# Reading a nanobody interface on a Micromonas glutaredoxin

The starting design is a nanobody that lies across a short strand of its target, with CDR1 reaching the helices on one side and CDR3 those on the other. The target is a glutaredoxin domain-containing protein from Micromonas, and the sequence shown may be just one domain of it.

Target: MTRLTGLVSGKIESNDVVVWAKSWCPYCDKVKALFQTMEVTHLAVDLDKFNEEKALVKVLTEMTGQRTVPNVFIGGAHVGGCDDTMALKESGELQRMLKDLGVSFKDDA

Starting design: EVQLAESGGGLVEPGGSLRLSCAASGRFFSLLTLGWGRQAPGKQRELVATIDRSGSTDYVDSVKGRFTISRDNAKNTVYLQMNSLKPEDTAVYYCNAERGGVGRGALDSWGQGTQVTVSS

A model of the two together, with the target as the first chain:
């Protein structure tokens, strides 16, 4: 296991919600805003802020088959990108997953 | 971890039908890719039907038009409706669940199997 593979896996295992992102990406902003509006504790990692950006993208791609951002993990499970995350929200499944993890969130009333 | 429990197997005449069920326990059923594999005596297990998290299905040619995989996320259950059964469908049928991830989030699991026998 490479140092970068260990870093990626460690962040995913240590945080209930992880958003691998890039600081300029509008779809990443949409996913970050979703979790912010829901008041969900999450780790957002902007890959473009690292000298190792390309290597980190390669690690995530090898793990998941997804080379794009946002790249979302919940409870260590690979959720996918923006469309995948929004679909879980719309169906109520995102809220159920967060409840299963014991993660606090603000529901839309 | 996800645990898988198959049911619905049995003995059936050629041309008959059976419906298999697989109950999954554990987290994040909605993120699973689910499938049914089968293993006939003396053969390797083959995956015959899959359904992904979006509901998109895929089948091997030998069962297309006869078998239908479906899922019910509210009941954490995947089904295989088997119609027009043939003696060559005789096998132990196994439920499969896969999910990408890290540690507790990742999964590739198989059930204990249910016997389907199509009399000749």
């Amino acid at each position: 296991m490479t140092r970068l593979t260990g870093l990626v896996s460690g962040k995913i295992e240590s945080n209930d919600v992880v958003v691998w992102a890039k600081s300029w990406c509008p779809y990443c902003d949409k996913v970050k805003a979703l979790f912010q509006t829901m008041e969900v504790t999450h780790l957002a990692v902007d890959l473009d802020k690292f000298n190792e950006e390309k290597a980190l993208v390669k690690v995530l791609t090898e793990m998941t088959g997804q080379r794009t951002v946002p790249n979302v993990f919940i409870g260590g499970a690979h959720v996918g990108g923006c469309d995948d995350t929004m679909a879980l929200k719309e169906s109520g499944e995102l809220q159920r997953m967060l409840k299963d993890l014991g993660v606090s969130f603000k529901d839309d009333a | 971890e996800v645990q898988l429990a198959e049911s619905g197997g049995g003995l059936v005449e050629p041309g008959g039908s059976l419906r298999l069920s697989c109950a999954a326990s554990g987290r994040f059923f909605s993120l699973l890719t689910l499938g049914w594999g089968r293993q006939a005596p003396g053969k390797q297990r083959e995956l015959v039907a899959t359904i992904d998290r979006s509901g998109s299905t895929d089948y091997v040619d030998s069962v297309k038009g006869r078998f239908t995989i479906s899922r019910d996320n509210a009941k954490n259950t995947v089904y295989l409706q088997m119609n027009s059964l043939k003696p060559e469908d005789t096998a132990v049928y196994y439920c499969n669940a896969e999910r990408g991830g890290v540690g507790r989030g990742a999964l590739d699991s198989w059930g204990q199997g249910t016997q389907v026998t199509v009399s000749s």

Every structure and every effect on binding here comes from a prediction model's assessment, and none is measured. Residues are numbered sequentially along each chain, without an antibody numbering scheme.

In CDR1, the binder's F28 rests against target G75, A77, M97 and L101, its L31 against target L88 and M97, and its S30 hydrogen-bonds to target E93. From CDR2, R53 hydrogen-bonds to the backbone of target H78 and V79. In CDR3, R99 leans on target A77, while G100 and V102 form backbone-to-backbone hydrogen bonds with target H78 and G76, respectively. The V102 side chain sits among target S9, I12, E13 and M63.

Each design is made from, and compared with, the best one so far, called the baseline. All substitutions are in the binder.

## 1. G100N

What happens when a CDR3 glycine gains a polar side chain through G100N? The change is predicted to be harmless but no real help, and the baseline stays.

Asparagine keeps the glycine's backbone hydrogen bond with target H78 and adds a bond to the backbone of target T64. There is evidently room for a side chain. The new bond may simply repay the cost of taking an amide out of water.

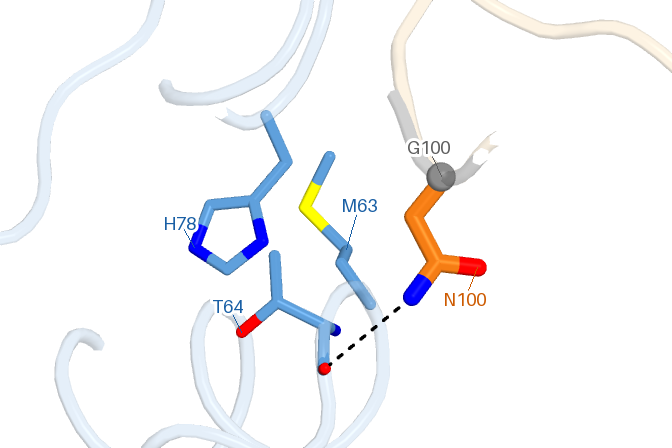
G100N is shown with target M63, T64 and H78, with the old side chain in gray, the new one in orange and target residues in blue. Here and below, any dashes link polar atoms that lie close in one sampled model; only those that persist from model to model count as bonds in the text.

## 2. E98R

Does reversing a charge near the start of CDR3, with E98R, matter? This design is a better predicted binder and becomes the baseline.

Neither glutamate nor arginine makes a lasting contact with the target, so the contacts do not explain the gain. An effect on loop shape or longer-range electrostatics is possible.

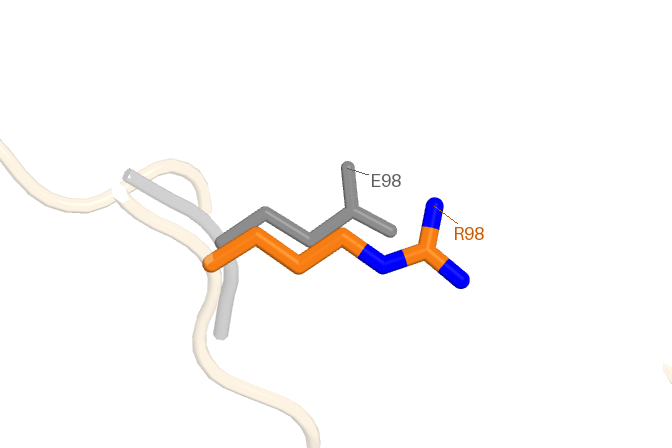
E98R is shown with no target residue close enough to be drawn.

## 3. R27A/L31K

What if CDR1 gives up one positive charge and gains another, as in R27A/L31K? The pair is predicted to be very harmful and is dropped.

In the baseline, the binder's R27 hydrogen-bonds to the backbone of target D100, and L31 lies against target L88 and M97. The model cannot place the variant reliably. Alanine cannot make a side-chain hydrogen bond, and lysine brings a charge to a greasy patch, so either could be responsible.

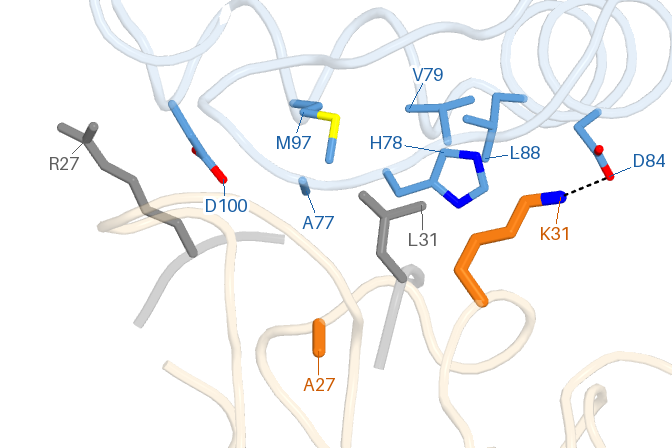
R27A/L31K is shown with target A77, H78, V79, D84, L88, M97 and D100.

## 4. G101S/G105L

How does CDR3 respond when two glycines acquire side chains in G101S/G105L? The result is a poorer predicted binder, and the baseline is unchanged.

The binder's G101 only grazes target F73 and the stretch from G76 to H78, and its G105 brushes target G75 to A77. Afterwards the pose shifts, with S101 just reaching target T64 and L105 settling against target F73. The binder's G100 loses its backbone bond with target H78, and V102 leaves target S9 and I12. The new leucine contact seems a poor exchange for the loop's original seating.

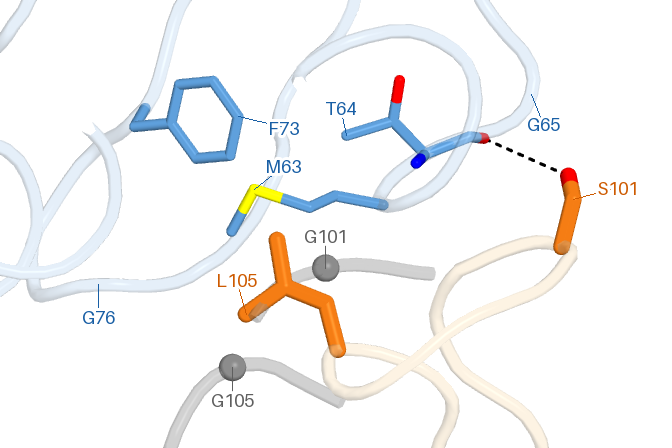
G101S/G105L is shown with target M63, T64, G65, F73 and G76, with the old binder laid onto the new pose.

## 5. V102I/G105D

What comes of a slightly longer side chain and a new acid in CDR3, V102I/G105D? By the model, this design is far less likely to bind, and it is set aside.

No dependable pose emerges. The binder's V102 had been nestled against target S9, I12, E13 and M63, and G105 lay lightly alongside target G75 to A77. Isoleucine might crowd the first site, or aspartate might disturb the second, but this design cannot separate the two.

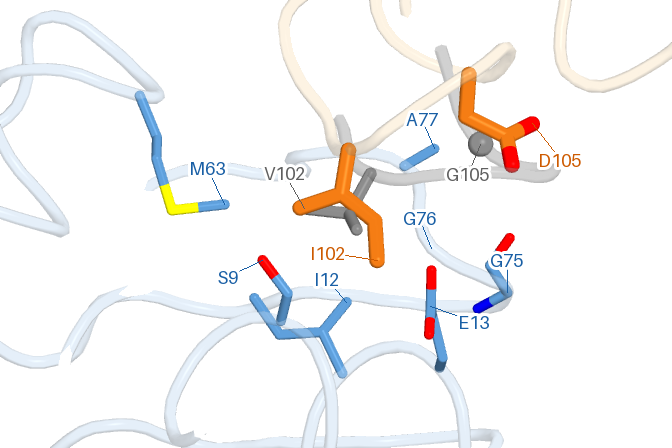
V102I/G105D is shown with target S9, I12, E13, M63, G75, G76 and A77.

## 6. G103K/R104T

Suppose a positive charge moves one place along CDR3, through G103K/R104T: what follows? The move is expected to hurt badly and is not kept.

In the baseline, the binder's G103 skims target E13. Its R104 forms a salt bridge with target D16 and lies against target G75, hydrogen-bonding to that residue's backbone. The variant has no trustworthy placement. Threonine is too short and lacks the charge to replace arginine, although losing the flexible glycine could matter as well.

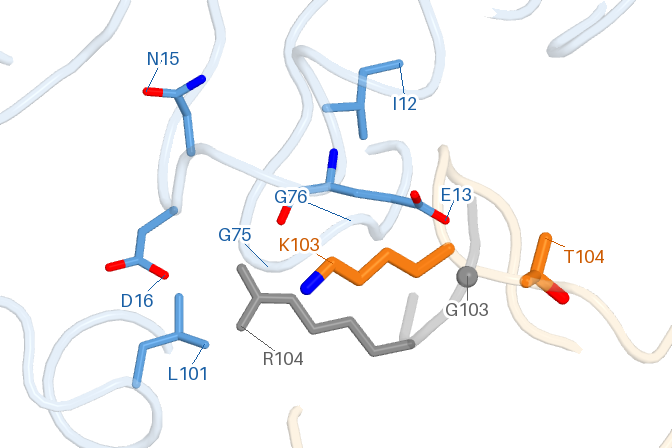
G103K/R104T is shown with target I12, E13, N15, D16, G75, G76 and L101, with the variant laid onto the earlier design's pose.

## 7. G103T

What does G103T do alone, with the neighboring arginine in place? It makes a much poorer predicted binder, so the baseline holds.

Where glycine lightly met target E13, threonine lightly meets target M63, and the pose shifts. The binder's R53 and G100 both lose their hydrogen bonds to the backbone of target H78, and V102 comes away from target S9. Glycine can adopt backbone angles that other residues find costly. A loop that needs such a turn would fit both this result and the one with lysine.

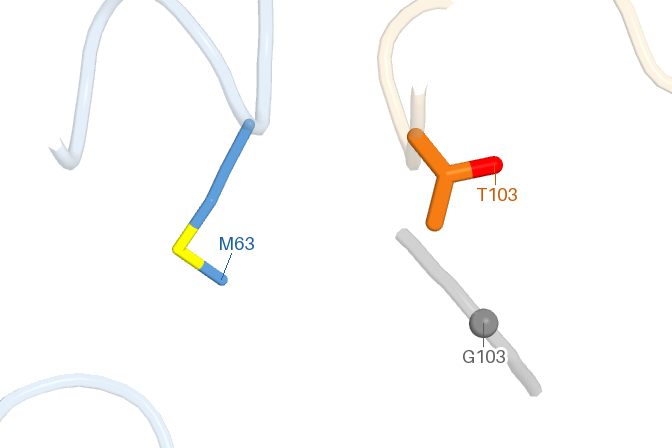
G103T is shown with target M63, with the old binder laid onto the new pose.

## 8. F28W

How does a larger aromatic ring in CDR1, F28W, fare? It is predicted to be helpful and is carried into the new baseline alongside E98R.

Tryptophan keeps phenylalanine's contacts with target A77, M97 and L101 and gives up the one with G75. It also reaches target D100, both resting against it and hydrogen-bonding to it. The binder's S30 loosens against target E93. An indole offers a broad nonpolar face and an NH donor, which plausibly suits a hydrophobic patch with an acid at its rim.

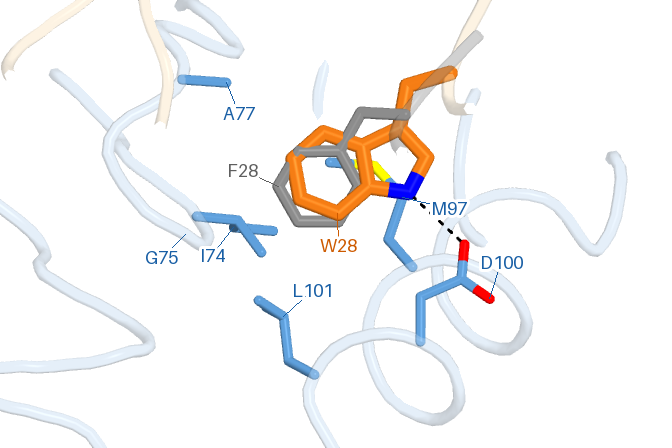
F28W is shown with target I74, G75, A77, M97, D100 and L101.

## 9. S30T/G105L

What about one substitution in CDR1 and another in CDR3, S30T/G105L? Together they are predicted to be strongly harmful, and neither is retained.

Threonine sits more firmly against target E93 than serine does, and the binder's W28 gains contact with target I74. In this baseline, however, the binder's G105 forms a backbone-to-backbone hydrogen bond with target G75. Leucine loses it and only brushes target G75 and A77. That loss is a plausible cause, though threonine is not cleared.

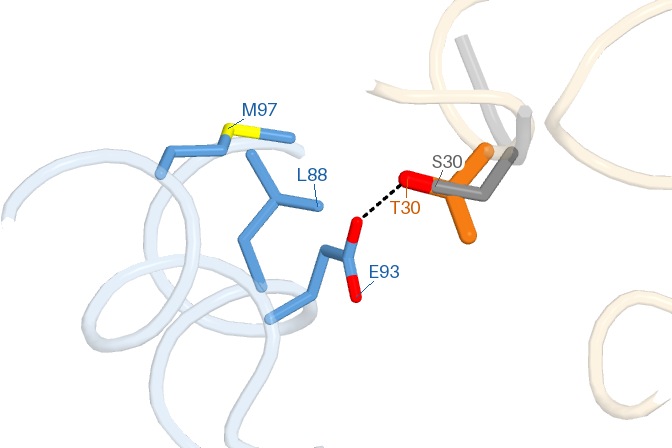
S30T is shown with target L88, E93 and M97.

## 10. G105D

What is the effect of G105D by itself? The design is far less likely to bind, by the model, and the baseline remains.

Aspartate lies against target A77, and the backbone bond with target G75 disappears. The binder's R99 loses contact with target A77 and its R27 no longer rests on target D100, while W28 and S30 gain contact with target G75 and E93, respectively. A side chain at position 105 appears to displace interactions that matter more than those it brings.

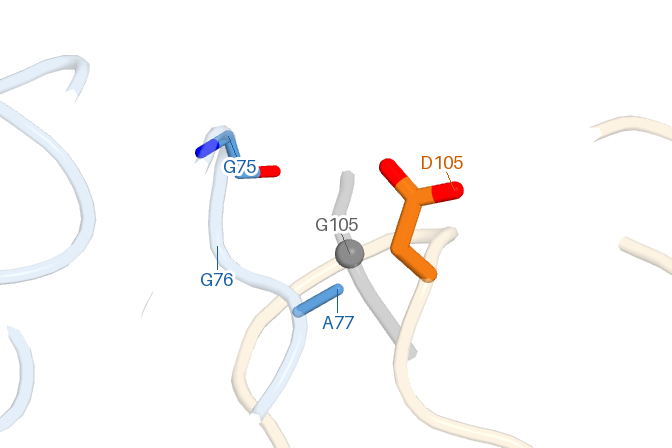
G105D is shown with target G75, G76 and A77.

## 11. G105Y

Does an uncharged aromatic residue, G105Y, behave differently? It too is expected to hurt greatly and is discarded.

Tyrosine likewise takes up contact with target A77, at the expense of the binder's R99 and the backbone bond with target G75. Every design with leucine, aspartate or tyrosine here is a poorer predicted binder. With such different chemistries, the likely common problem is having a side chain at all.

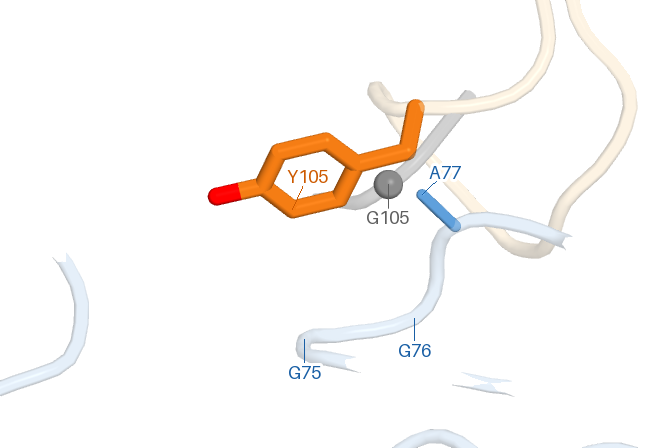
G105Y is shown with target G75, G76 and A77.

## 12. S30M/L31A

What if bulk moves between neighbors in CDR1, as in S30M/L31A? This is a poorer predicted binder, and it goes no further.

Serine only skirts target L88 and E93, whereas methionine lies against L88, S91 and E93. Alanine gives up leucine's contact with target M97 and merely grazes target H78, and the binder's R53 loses its bond to the H78 backbone. Added packing at position 30 apparently does not replace what leucine supplies, though the two effects are not isolated.

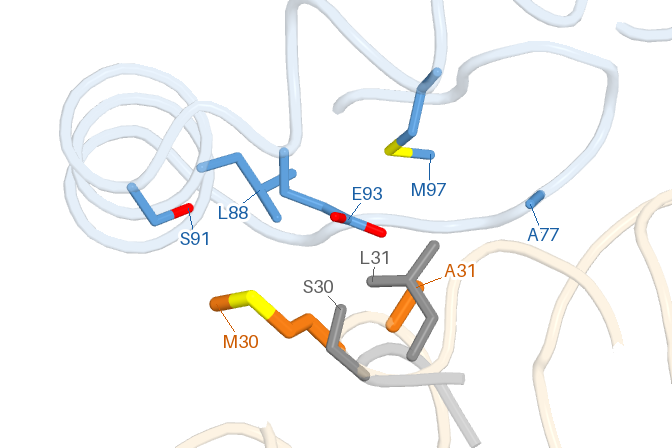
S30M/L31A is shown with target A77, L88, S91, E93 and M97.

## 13. W28Y

How does another aromatic hydrogen-bond donor compare, in W28Y? The swap is predicted to be very harmful, so tryptophan stays.

Tyrosine still hydrogen-bonds to target D100, but of tryptophan's packing against target A77, M97, D100 and L101, only that with M97 survives. The binder's R27 also ends up near the like-charged target R96. The hydrogen bond alone is evidently not enough. Phenylalanine and tryptophan both reach target A77 and L101, which suggests that covering this nonpolar surface matters.

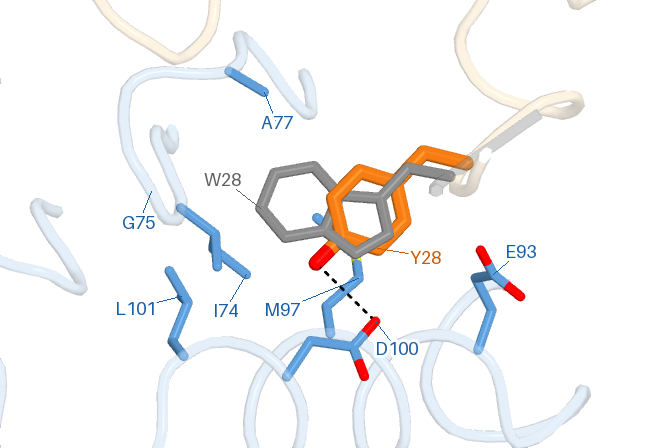
W28Y is shown with target I74, G75, A77, E93, M97, D100 and L101.

## 14. G100I/A106S

What do a branched hydrophobic residue and a small polar one bring to CDR3 in G100I/A106S? This design is more likely to bind, by the model, and both substitutions join the baseline.

Isoleucine preserves the backbone bond with target H78 and adds side-chain packing against target T64 and H78. Position 106 has no persistent target contact as either alanine or serine. Since asparagine at position 100 made little difference, nonpolar packing is an attractive explanation, but an indirect contribution from A106S cannot be excluded.

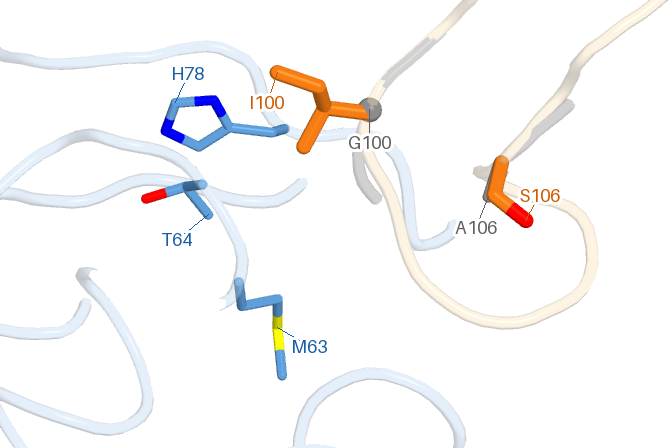
G100I/A106S is shown with target M63, T64 and H78.

## 15. V102F

What happens when an aromatic ring replaces the CDR3 valine, in V102F? It is expected to hurt, and valine is kept.

Phenylalanine touches the same target residues, S9, I12, E13 and M63, and retains the backbone bond with target G76. The contacts therefore do not account for the decline. A snug site that prefers a small side chain would fit this result and the earlier design containing isoleucine here.

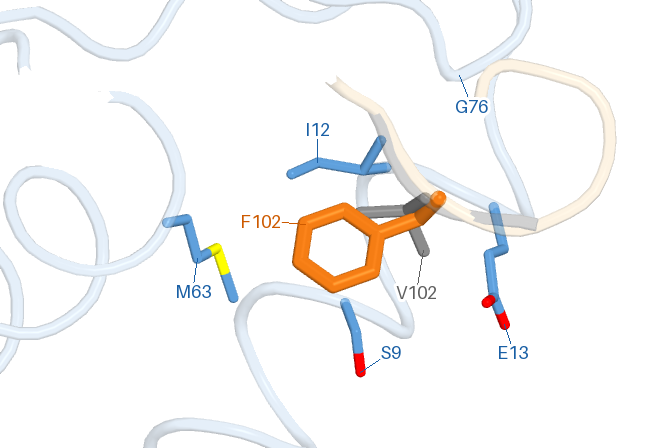
V102F is shown with target S9, I12, E13, M63 and G76.

## 16. S30Y/L31H

How do two neighboring rings in CDR1, S30Y/L31H, affect the design? They give a far poorer predicted binder, leaving the baseline in place.

The baseline's S30 hydrogen-bonds to target E93, and its L31 rests on target M97. The variant adopts a different pose altogether. Tyrosine now lies against target E13 and bonds to it through the binder's backbone, while histidine bonds to the backbone of target I12 and E13 and contacts E13 and G75. CDR1 has moved onto surface that CDR3 occupied, perhaps because its original site cannot accommodate these rings.

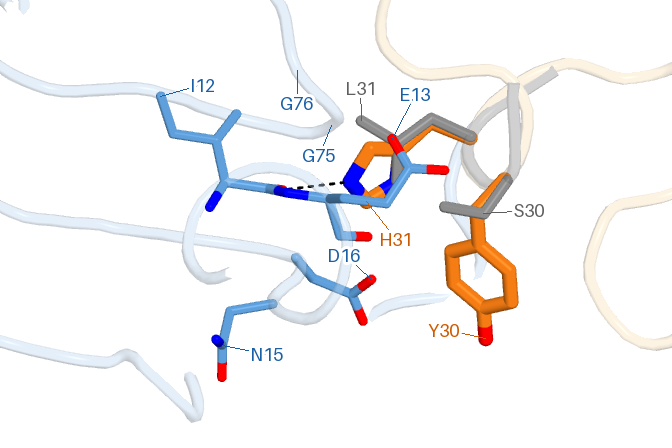
S30Y/L31H is shown with target I12, E13, N15, D16, G75 and G76, with the old binder laid onto the new pose.

## What this target wants

The best design overall is design 14, carrying F28W/E98R/G100I/A106S. It is a far better predicted binder than the start, and the model is confident in its interface.

Final design: EVQLAESGGGLVEPGGSLRLSCAASGRWFSLLTLGWGRQAPGKQRELVATIDRSGSTDYVDSVKGRFTISRDNAKNTVYLQMNSLKPEDTAVYYCNARRIGVGRGSLDSWGQGTQVTVSS

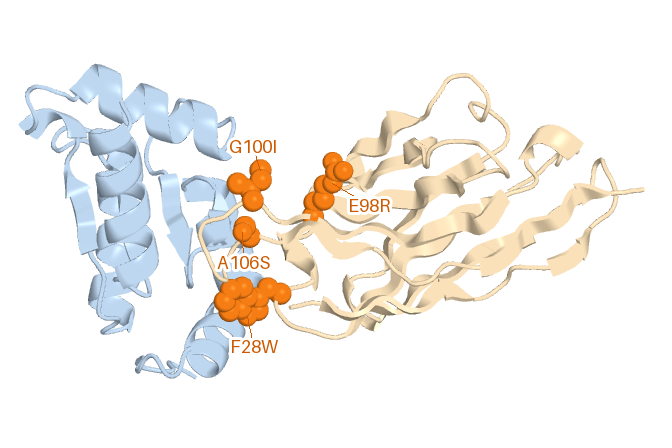
The whole final complex is shown with the target in pale blue, the binder in pale orange and the side chains that differ from the start as orange spheres.

In CDR1, the predictions favor a broad aromatic residue at position 28, best met by tryptophan, which covers target A77, M97 and L101 and hydrogen-bonds to target D100. Around it they favor keeping R27 for the backbone of target D100, a small polar S30 for target E93, and a hydrophobic L31 for target M97, although these were changed only in pairs. In CDR2, R53, never itself substituted, holds the backbone of target H78 and V79.

In CDR3, they favor backbone pairing with target H78 and G76 through the binder's positions 100 and 102. Isoleucine at 100 supplies packing against target T64 and H78, and a compact valine at 102 fits among target S9, I12, E13 and M63. The binder's R99 rests on target A77. Arginine at 98 is favored for reasons the contacts do not reveal, and S106 has no separately established role.

The predictions argue against replacing the binder's glycines at 103 and 105, putting tyrosine at 28 or enlarging 102. More tentatively, they discourage changing its G101 or R104. Above all, they disfavor new side-chain contacts that come at the cost of hydrogen bonds to the target's strand and the loop leading into it.